The target is a putative quinol monooxygenase from Pseudonocardia sp., possibly a single domain of it.

Target sequence: MFDSPTPPTLLAKLTALPGKDNEVAALLAELAQEVRAEPGNVVFTVHRLRDDQNVFLVYEVYEDEHAFRAHMSTTHGLTFNERIETLVEGGASQLTWLTSNDT

The starting binder is an 88-residue helical minibinder: SEEDDIQLRSIYYMLKDIRNMLEQGNVNPREARRMIEDLREELEEMEREGGHSERIRQMIEHDLEMVEELMEMLEEVEEEMRRRGELQ

Computed backbone of the complex, before any changes:
């Protein structure tokens, strides 16, 4: 029961382990194509820090909590999460939930 | 079932996300508690439904253990926040 009155909005940070940045980049590129095809995804944009190519930042917006839960249950999402367990610091992305400052 | 497997794996990764947010100090503790408790309720409902294979039962137990770990982490975060507020 993850009810929210606003579209779920988050920044995901992934820090590739030494030597793994190209593999993480490739996995994120594949994931982005699949996530953008999800009916409930509004935004999914992948960025790397200019001064540290090991650090990726992904800006994500979903229509509602149901859409976010659906995203978390996709095969492409589950596969991605399993593959990055050995490729990034902490074995997972670091999420920051956001509220819009434009309203 | 396949549906149960997908649900349990999604819950596992949501719990991992919450753990990382708690470790980074990147979440309101009240919101984290609500998220963890909602996931616990899902797991407990699956457990009550019964009829699961041994593998699915083990996945439920593994996720519930992670819930307990996160609740302990959350209590530590909340205690630290109270201590800082009392010192101000």
């Amino acid at each position: 029961m993850f009810d929210s009155p606003t579209p779920p909005t988050l920044l995901a940070k992934l820090t590739a382990l030494p030597g793994k940045d190209n593999e993480v980049a490739a996995l994120l590129a594949e994931l982005a194509q699949e996530v953008r095809a999800e009916p409930g995804n509004v935004v999914f944009t992948v960025h790397r820090l200019r001064d540290d190519q090991n650090v990726f930042l992904v800006y994500e917006v979903y229509e509602d909590e149901h859409a976010f839960r659906a995203h978390m249950s996709t095969t492409h999402g589950l596969t991605f999460n399993e593959r990055i367990e050995t490729l990034v610091e902490g074995g997972a992305s670091q999420l920051t939930w956001l509220t819009s400052n434009d309203t | 079932s396949e549906e149960d497997d997908i649900q349990l794996r999604s819950i596992y990764y949501m719990l991992k996300d919450i753990r990382n947010m708690l470790e980074q100090g990147n979440v309101n503790p009240r919101e984290a508690r609500r998220m963890i408790e909602d996931l616990r309720e899902e797991l407990e409902e699956m457990e009550r439904e019964g009829g699961h294979s041994e593998r699915i039962r083990q996945m439920i137990e593994h996720d519930l253990e992670m819930v307990e770990e996160l609740m302990e982490m959350l209590e530590e975060v909340e205690e630290e926040m109270r201590r800082r507020g009392e010192l101000q």

The site spans a helical patch of the target (F68, R69, M72, S73, L78, N81, E82, E85), a loop (E89 to S93) and a strand (Q94 to W97). The binder's first helix lies across these, while its second reaches target F2 and R69. Every structure and binding outcome here comes from computation, not measurement. Each trial mutates the best binder so far, called the parent.

## Trial 1: N20Y, Q24Y

For N20Y with Q24Y, predicted affinity is essentially unaltered. In helix 1, binder N20 hydrogen-bonds to the backbone of target S93. Y20 bonds to the E89 backbone instead and rests against G90, A92, S93 and Q94, while Y24 keeps the glutamine's contact with Q94. The broader coverage brings no clear gain, and the parent stays.

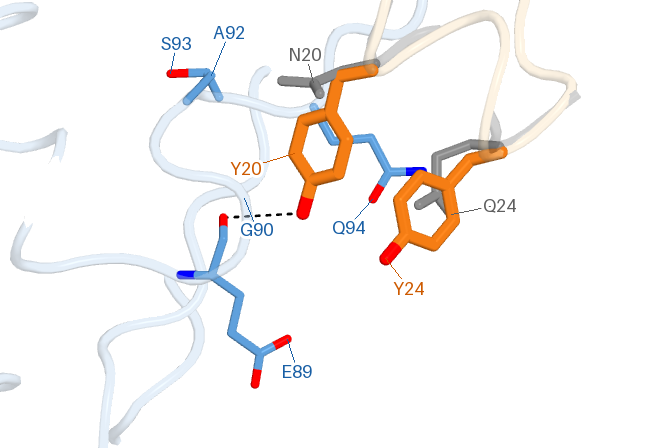
N20Y and Q24Y near target E89, G90 and A92 to Q94, with old side chains gray, new ones orange and target residues blue. Here and below, any dashes link polar atoms that lie close in one sampled model; the text counts only contacts that most of the models share.

## Trial 2: D38E, E42D

Applied to the parent, D38E and E42D disfavor predicted binding. In helix 2, D38 touches target F2 and E42 forms a salt bridge with target R69. The variant cannot be placed reliably. Both charges survive, so reach may matter: a shorter aspartate could fall short of R69. The pair is dropped.

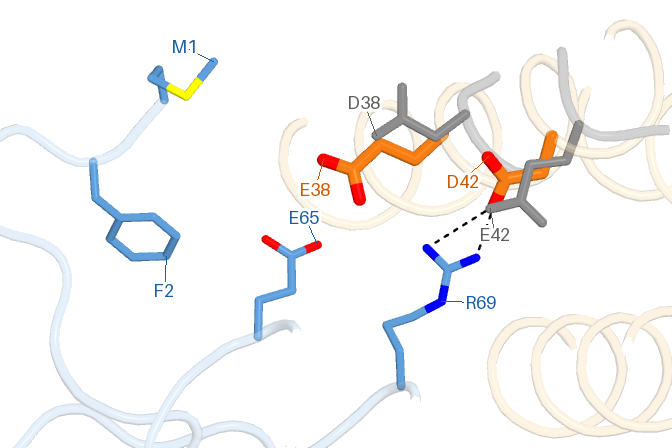
D38E and E42D with target M1, F2, E65 and R69.

## Trial 3: D17N, M21E

With D17N and M21E, the binder is predicted to bind far more strongly. In helix 1, N17 keeps the aspartate's contact with target L95. M21 lies against L95 and W97, whereas E21 keeps L95 and hydrogen-bonds to W97. Binder K16 also gains contact with target A92. Removing a charge beside leucine and offering the tryptophan an acceptor could both help. Both mutations carry forward.

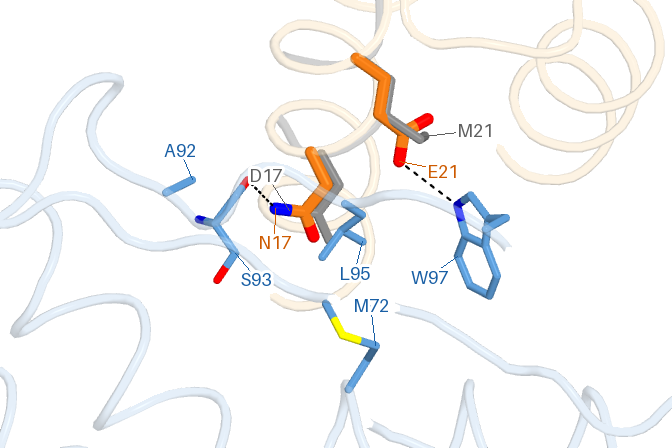
D17N and M21E with target M72, A92, S93, L95 and W97.

## Trial 4: E21W, E42M

Once E21W and E42M are in the sequence, expected affinity is much lower, and the pose is uncertain. Neither replacement has the carboxylate that served target W97 or R69, so two polar anchors are probably lost together. The parent stands.

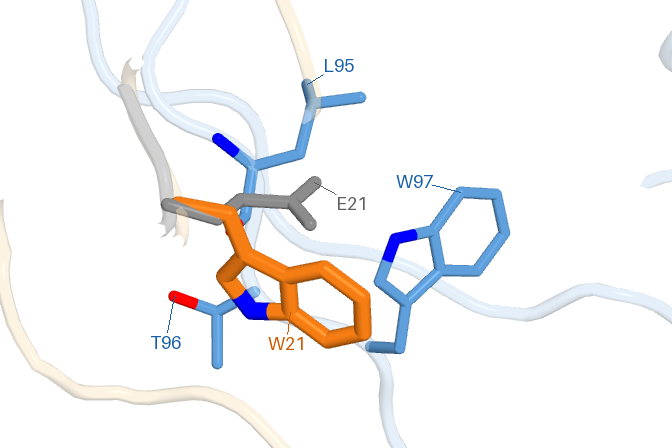
E21W, laid onto the parent's pose, with target L95, T96 and W97.

## Trial 5: M14F, K16I

For M14F with K16I, predicted affinity is severely compromised, with no dependable pose. In the parent's helix 1, flexible M14 fits against target R69 and M72. K16 pairs with E85, bonds to the G91 backbone and touches A92. Isoleucine cannot make those polar links, and a rigid ring may fit poorly at 14. Neither is kept.

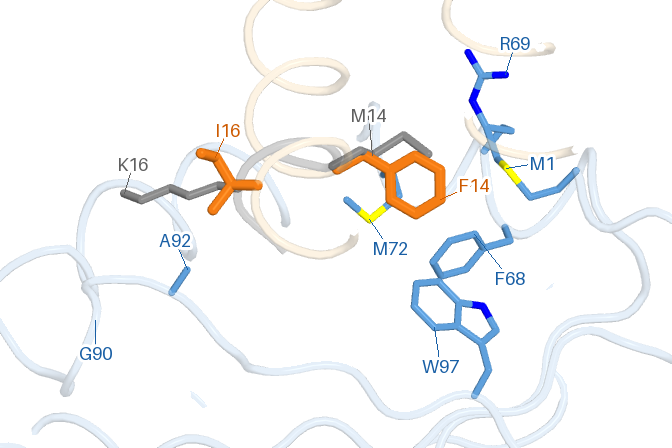
M14F and K16I with target F68, R69, M72, G90 and A92.

## Trial 6: I11S, Y13M, E21Q, N26W

Together, I11S, Y13M, E21Q and N26W strongly disfavor predicted binding and leave the pose unresolved. Binder I11 only grazes target R69, but Y13 covers L78, N81 and E85, and hydrogen-bonds to E85. E21 bonds to W97, and loop residue N26 to T96. With so many contacts at stake, no single cause emerges. All four are discarded.

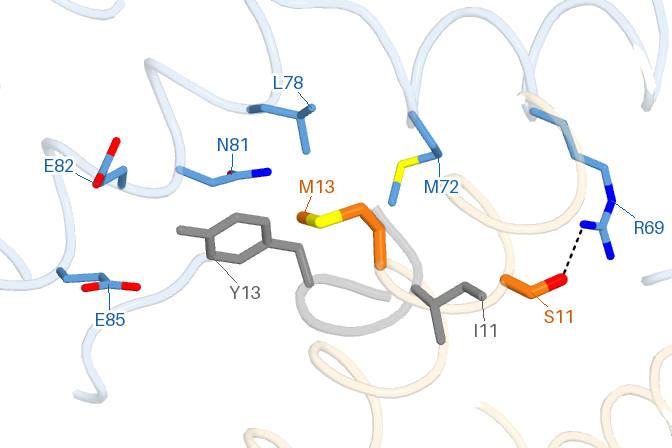
Y13M and I11S with target R69, M72, L78, N81, E82 and E85.

## Trial 7: E31H, I36L

With E31H and I36L, the binder is expected to bind more strongly. Neither original helix 2 residue has a lasting target contact. H31 now lies against target W97, plausibly a favorable meeting of rings. L36 stays off the interface, though it could affect the binder's own packing. This becomes the parent.

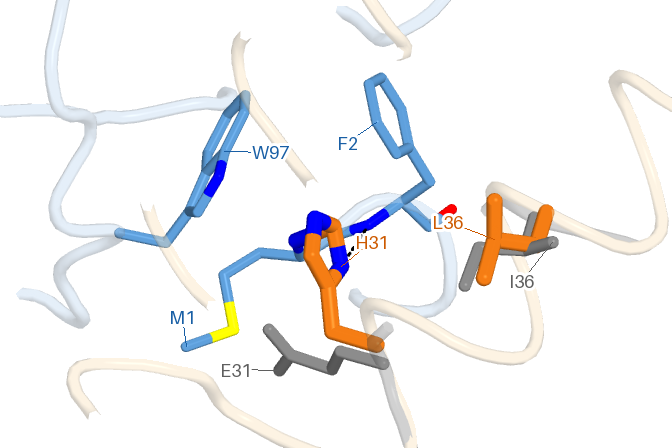
E31H and I36L with target M1, F2 and W97.

## Trial 8: I11P, R34Q

Once I11P and R34Q are introduced, predicted affinity is far lower, and the binder has no reliable placement. I11 contributes little contact, but proline probably disrupts helix 1. In helix 2, glutamine lacks the charge behind R34's salt bridge to target D3. The parent is retained.

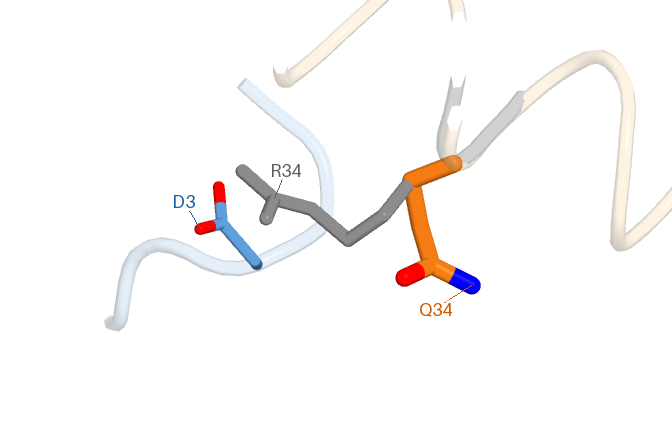
R34Q, laid onto the parent's pose, with target D3.

## Trial 9: K16A, N28D

For K16A with N28D, computed affinity is compromised. Alanine loses the lysine's links to target E85, G91 and A92, while loop position 28 makes no persistent contact before or after. Losing the long, charged side chain is the likelier cause. The pair is dropped.

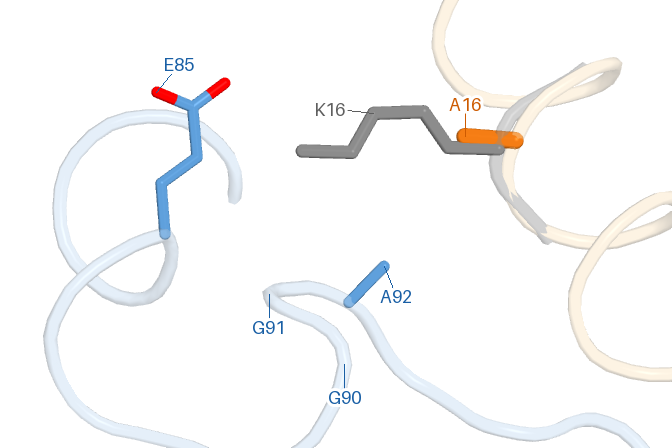
K16A with target E85, G90, G91 and A92.

## Trial 10: E21M, H31E

Applied together, the reversions E21M and H31E strongly disfavor modeled binding. Position 21 touches target L95 either way; in this parent, E21 shows no bond to W97. E31 only brushes W97, where H31 sat against it. That weakened contact may explain part of the large drop. The parent stays.

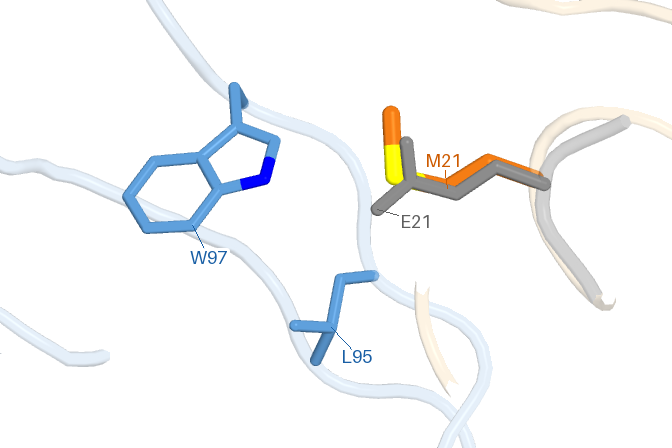
E21M with target L95 and W97.

## Trial 11: Y12R, E21F

With Y12R and E21F, the binder is predicted to bind much less strongly, in no well-defined pose. Binder Y12 only skims target E85, and E21 touches L95. Arginine near an acid and phenylalanine near leucine look sensible, and the parent's contacts do not explain the loss. Neither is kept.

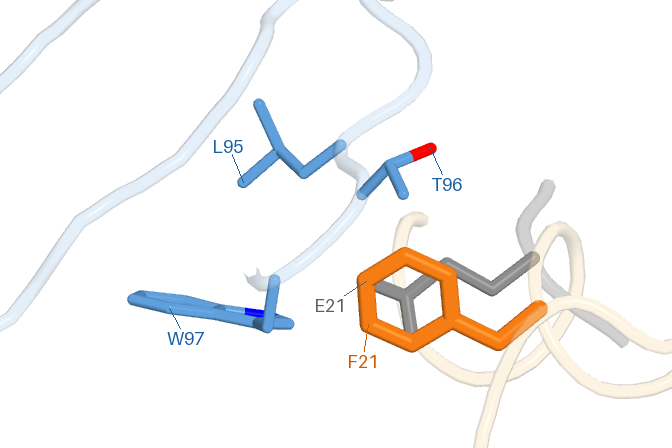
E21F with target L95, T96 and W97.

## Trial 12: Y13T, E21Q

Once Y13T and E21Q are in place, expected affinity is much lower. T13 touches target M72 and N81, giving up L78, E82 and the hydrogen bond to E85. Binder S10 loses target S73, and K16 loses G91 and A92. Q21 gains a bond to the L95 backbone and binder R9 a salt bridge to E82, apparently too little to compensate. The smaller side chain at 13 may let helix 1 shift. The parent stands.

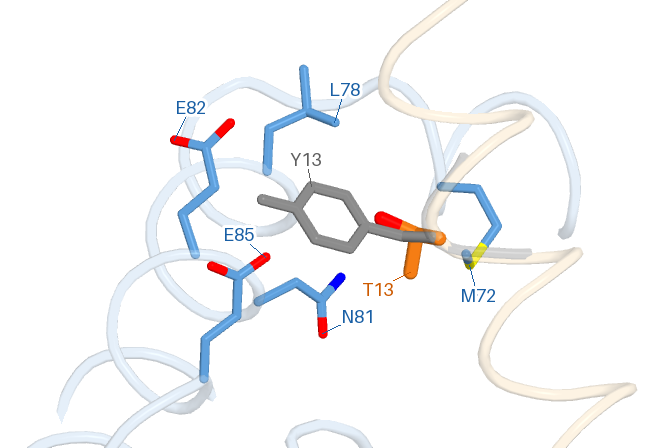
Y13T with target M72, L78, N81, E82 and E85.

## Trial 13: N28L, L64R

For N28L with L64R, predicted affinity is improved. L28 gives the loop a nonpolar contact with target W97 that asparagine lacked, while position 64 in helix 3 stays off the interface. Binder N26 gains a bond to the target L95 backbone, and R34 a salt bridge to target E65. Any of these may contribute, and both mutations carry forward.

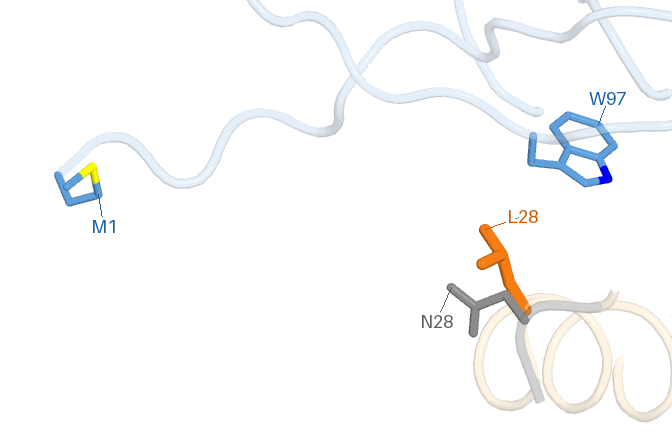
N28L with target M1 and W97.

## Trial 14: Q24Y, L28D, R30E, E49R

Applied to the parent, Q24Y, L28D, R30E and E49R favor predicted binding. Y24 keeps the contact with target Q94, D28 gives up W97, and binder R34 loses target E65. Positions 30 and 49 in helix 2 remain away from the target. The contacts do not explain the gain, but show that leucine at 28 is dispensable here. All four are kept.

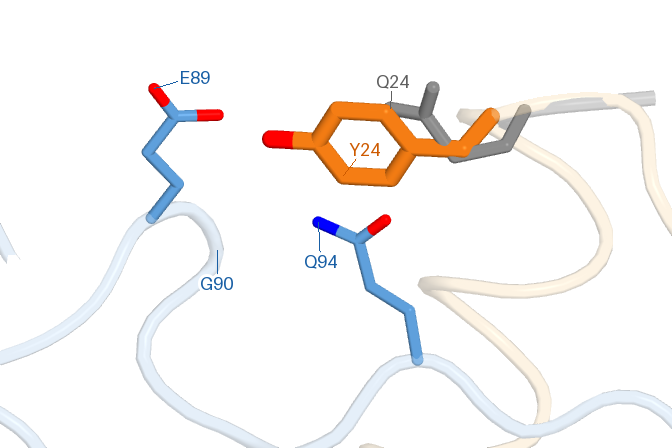
Q24Y with target E89, G90 and Q94.

## Trial 15: Y13M, E21F

With Y13M and E21F, the binder is expected to bind far less strongly, and its placement is uncertain. In this parent, Y13 spans target L78, N81, E82 and E85, and E21 again hydrogen-bonds to W97. Methionine lacks the broad ring and phenylalanine cannot accept that bond, so both ends of the site may suffer. The pair is discarded.

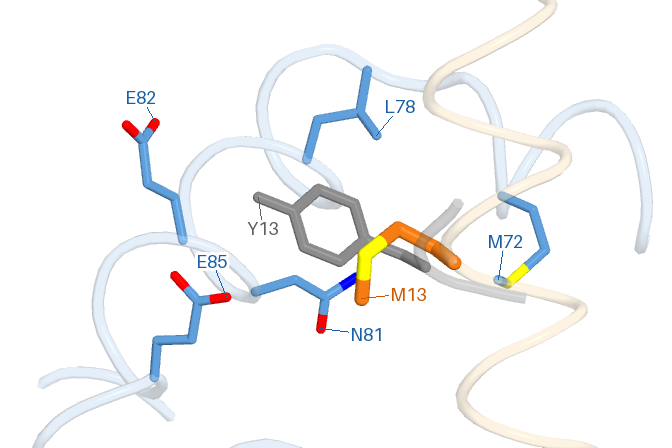
Y13M with target M72, L78, N81, E82 and E85.

## Trial 16: R9Q, Y13L, E21M, N26D

Once R9Q, Y13L, E21M and N26D are in the sequence, predicted affinity is far lower. Q9 keeps target L78, but L13, like threonine earlier, reaches only M72 and N81. M21 trades the W97 bond for glancing contacts, and D26, lacking an amide donor, loses the bonds to L95 and T96. Binder I6, S10 and K16 also shed contacts, suggesting widespread loosening. The parent stays.

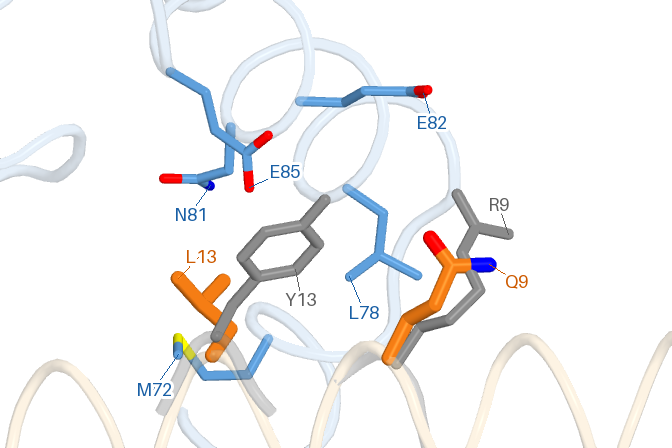
Y13L and R9Q with target M72, L78, N81, E82 and E85.

## Trial 17: I6R, R9Q, M14I, E42L

For I6R, R9Q, M14I and E42L together, predicted affinity is severely compromised. R6 keeps target S73 and L78, Q9 keeps L78, and Y13 regains its bond to E85. Target R69, however, loses its contact with position 14, its salt bridge with 42 and its hydrogen bond with binder S10. That concentrated loss is the likeliest cause, and none of the mutations is kept.

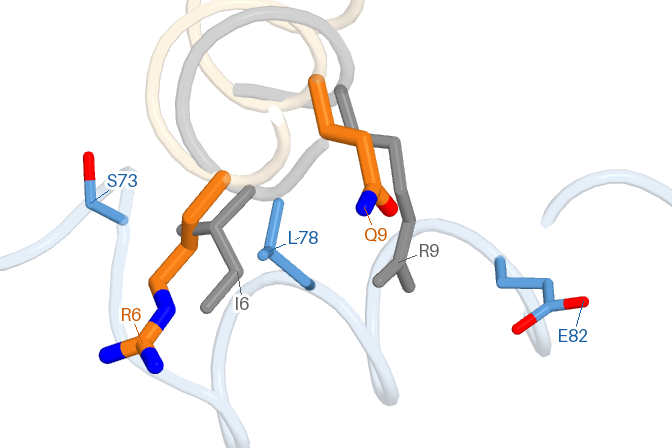
I6R and R9Q with target S73, L78 and E82.

## What the target wants

The best design comes from trial 14, with a confidently modeled interface and far better predicted binding than the start. It carries D17N, M21E, Q24Y, N28D, R30E, E31H, I36L, E49R and L64R.

Final sequence: SEEDDIQLRSIYYMLKNIRNELEYGNVDPEHARRMLEDLREELEEMERRGGHSERIRQMIEHDREMVEELMEMLEEVEEEMRRRGELQ

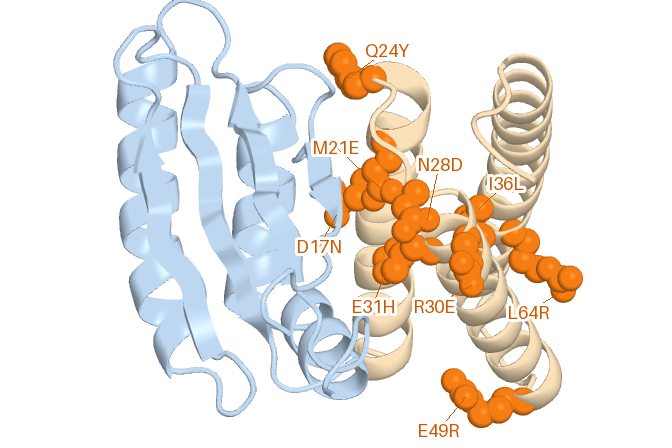
The final complex, with the target pale blue, the binder pale orange and side chains that differ from the start as orange spheres.

No mutation is tested alone, so each preference is an inference. On the target's helical patch, the predictions favor a broad tyrosine at binder position 13 and a long, positive K16 reaching E85 and the G91 backbone. Around target R69, they favor a small hydroxyl at binder 10, flexible methionine at 14 and a full-length glutamate at 42.

Along the target's strand, they favor a neutral amide at binder 17 beside L95, glutamate at 21 toward W97, and asparagine at 26 bonding to L95 and T96. Binder H31 and M35 also rest against W97. Positions 20, 24 and 28 appear more tolerant.

The predictions argue against proline in helix 1, nonpolar replacements for K16 or E42, and smaller side chains at 13. Every variant that replaces E21, even with glutamine, is predicted to bind far more weakly, so the nearby leucine and tryptophan are not enough reason to make that position hydrophobic.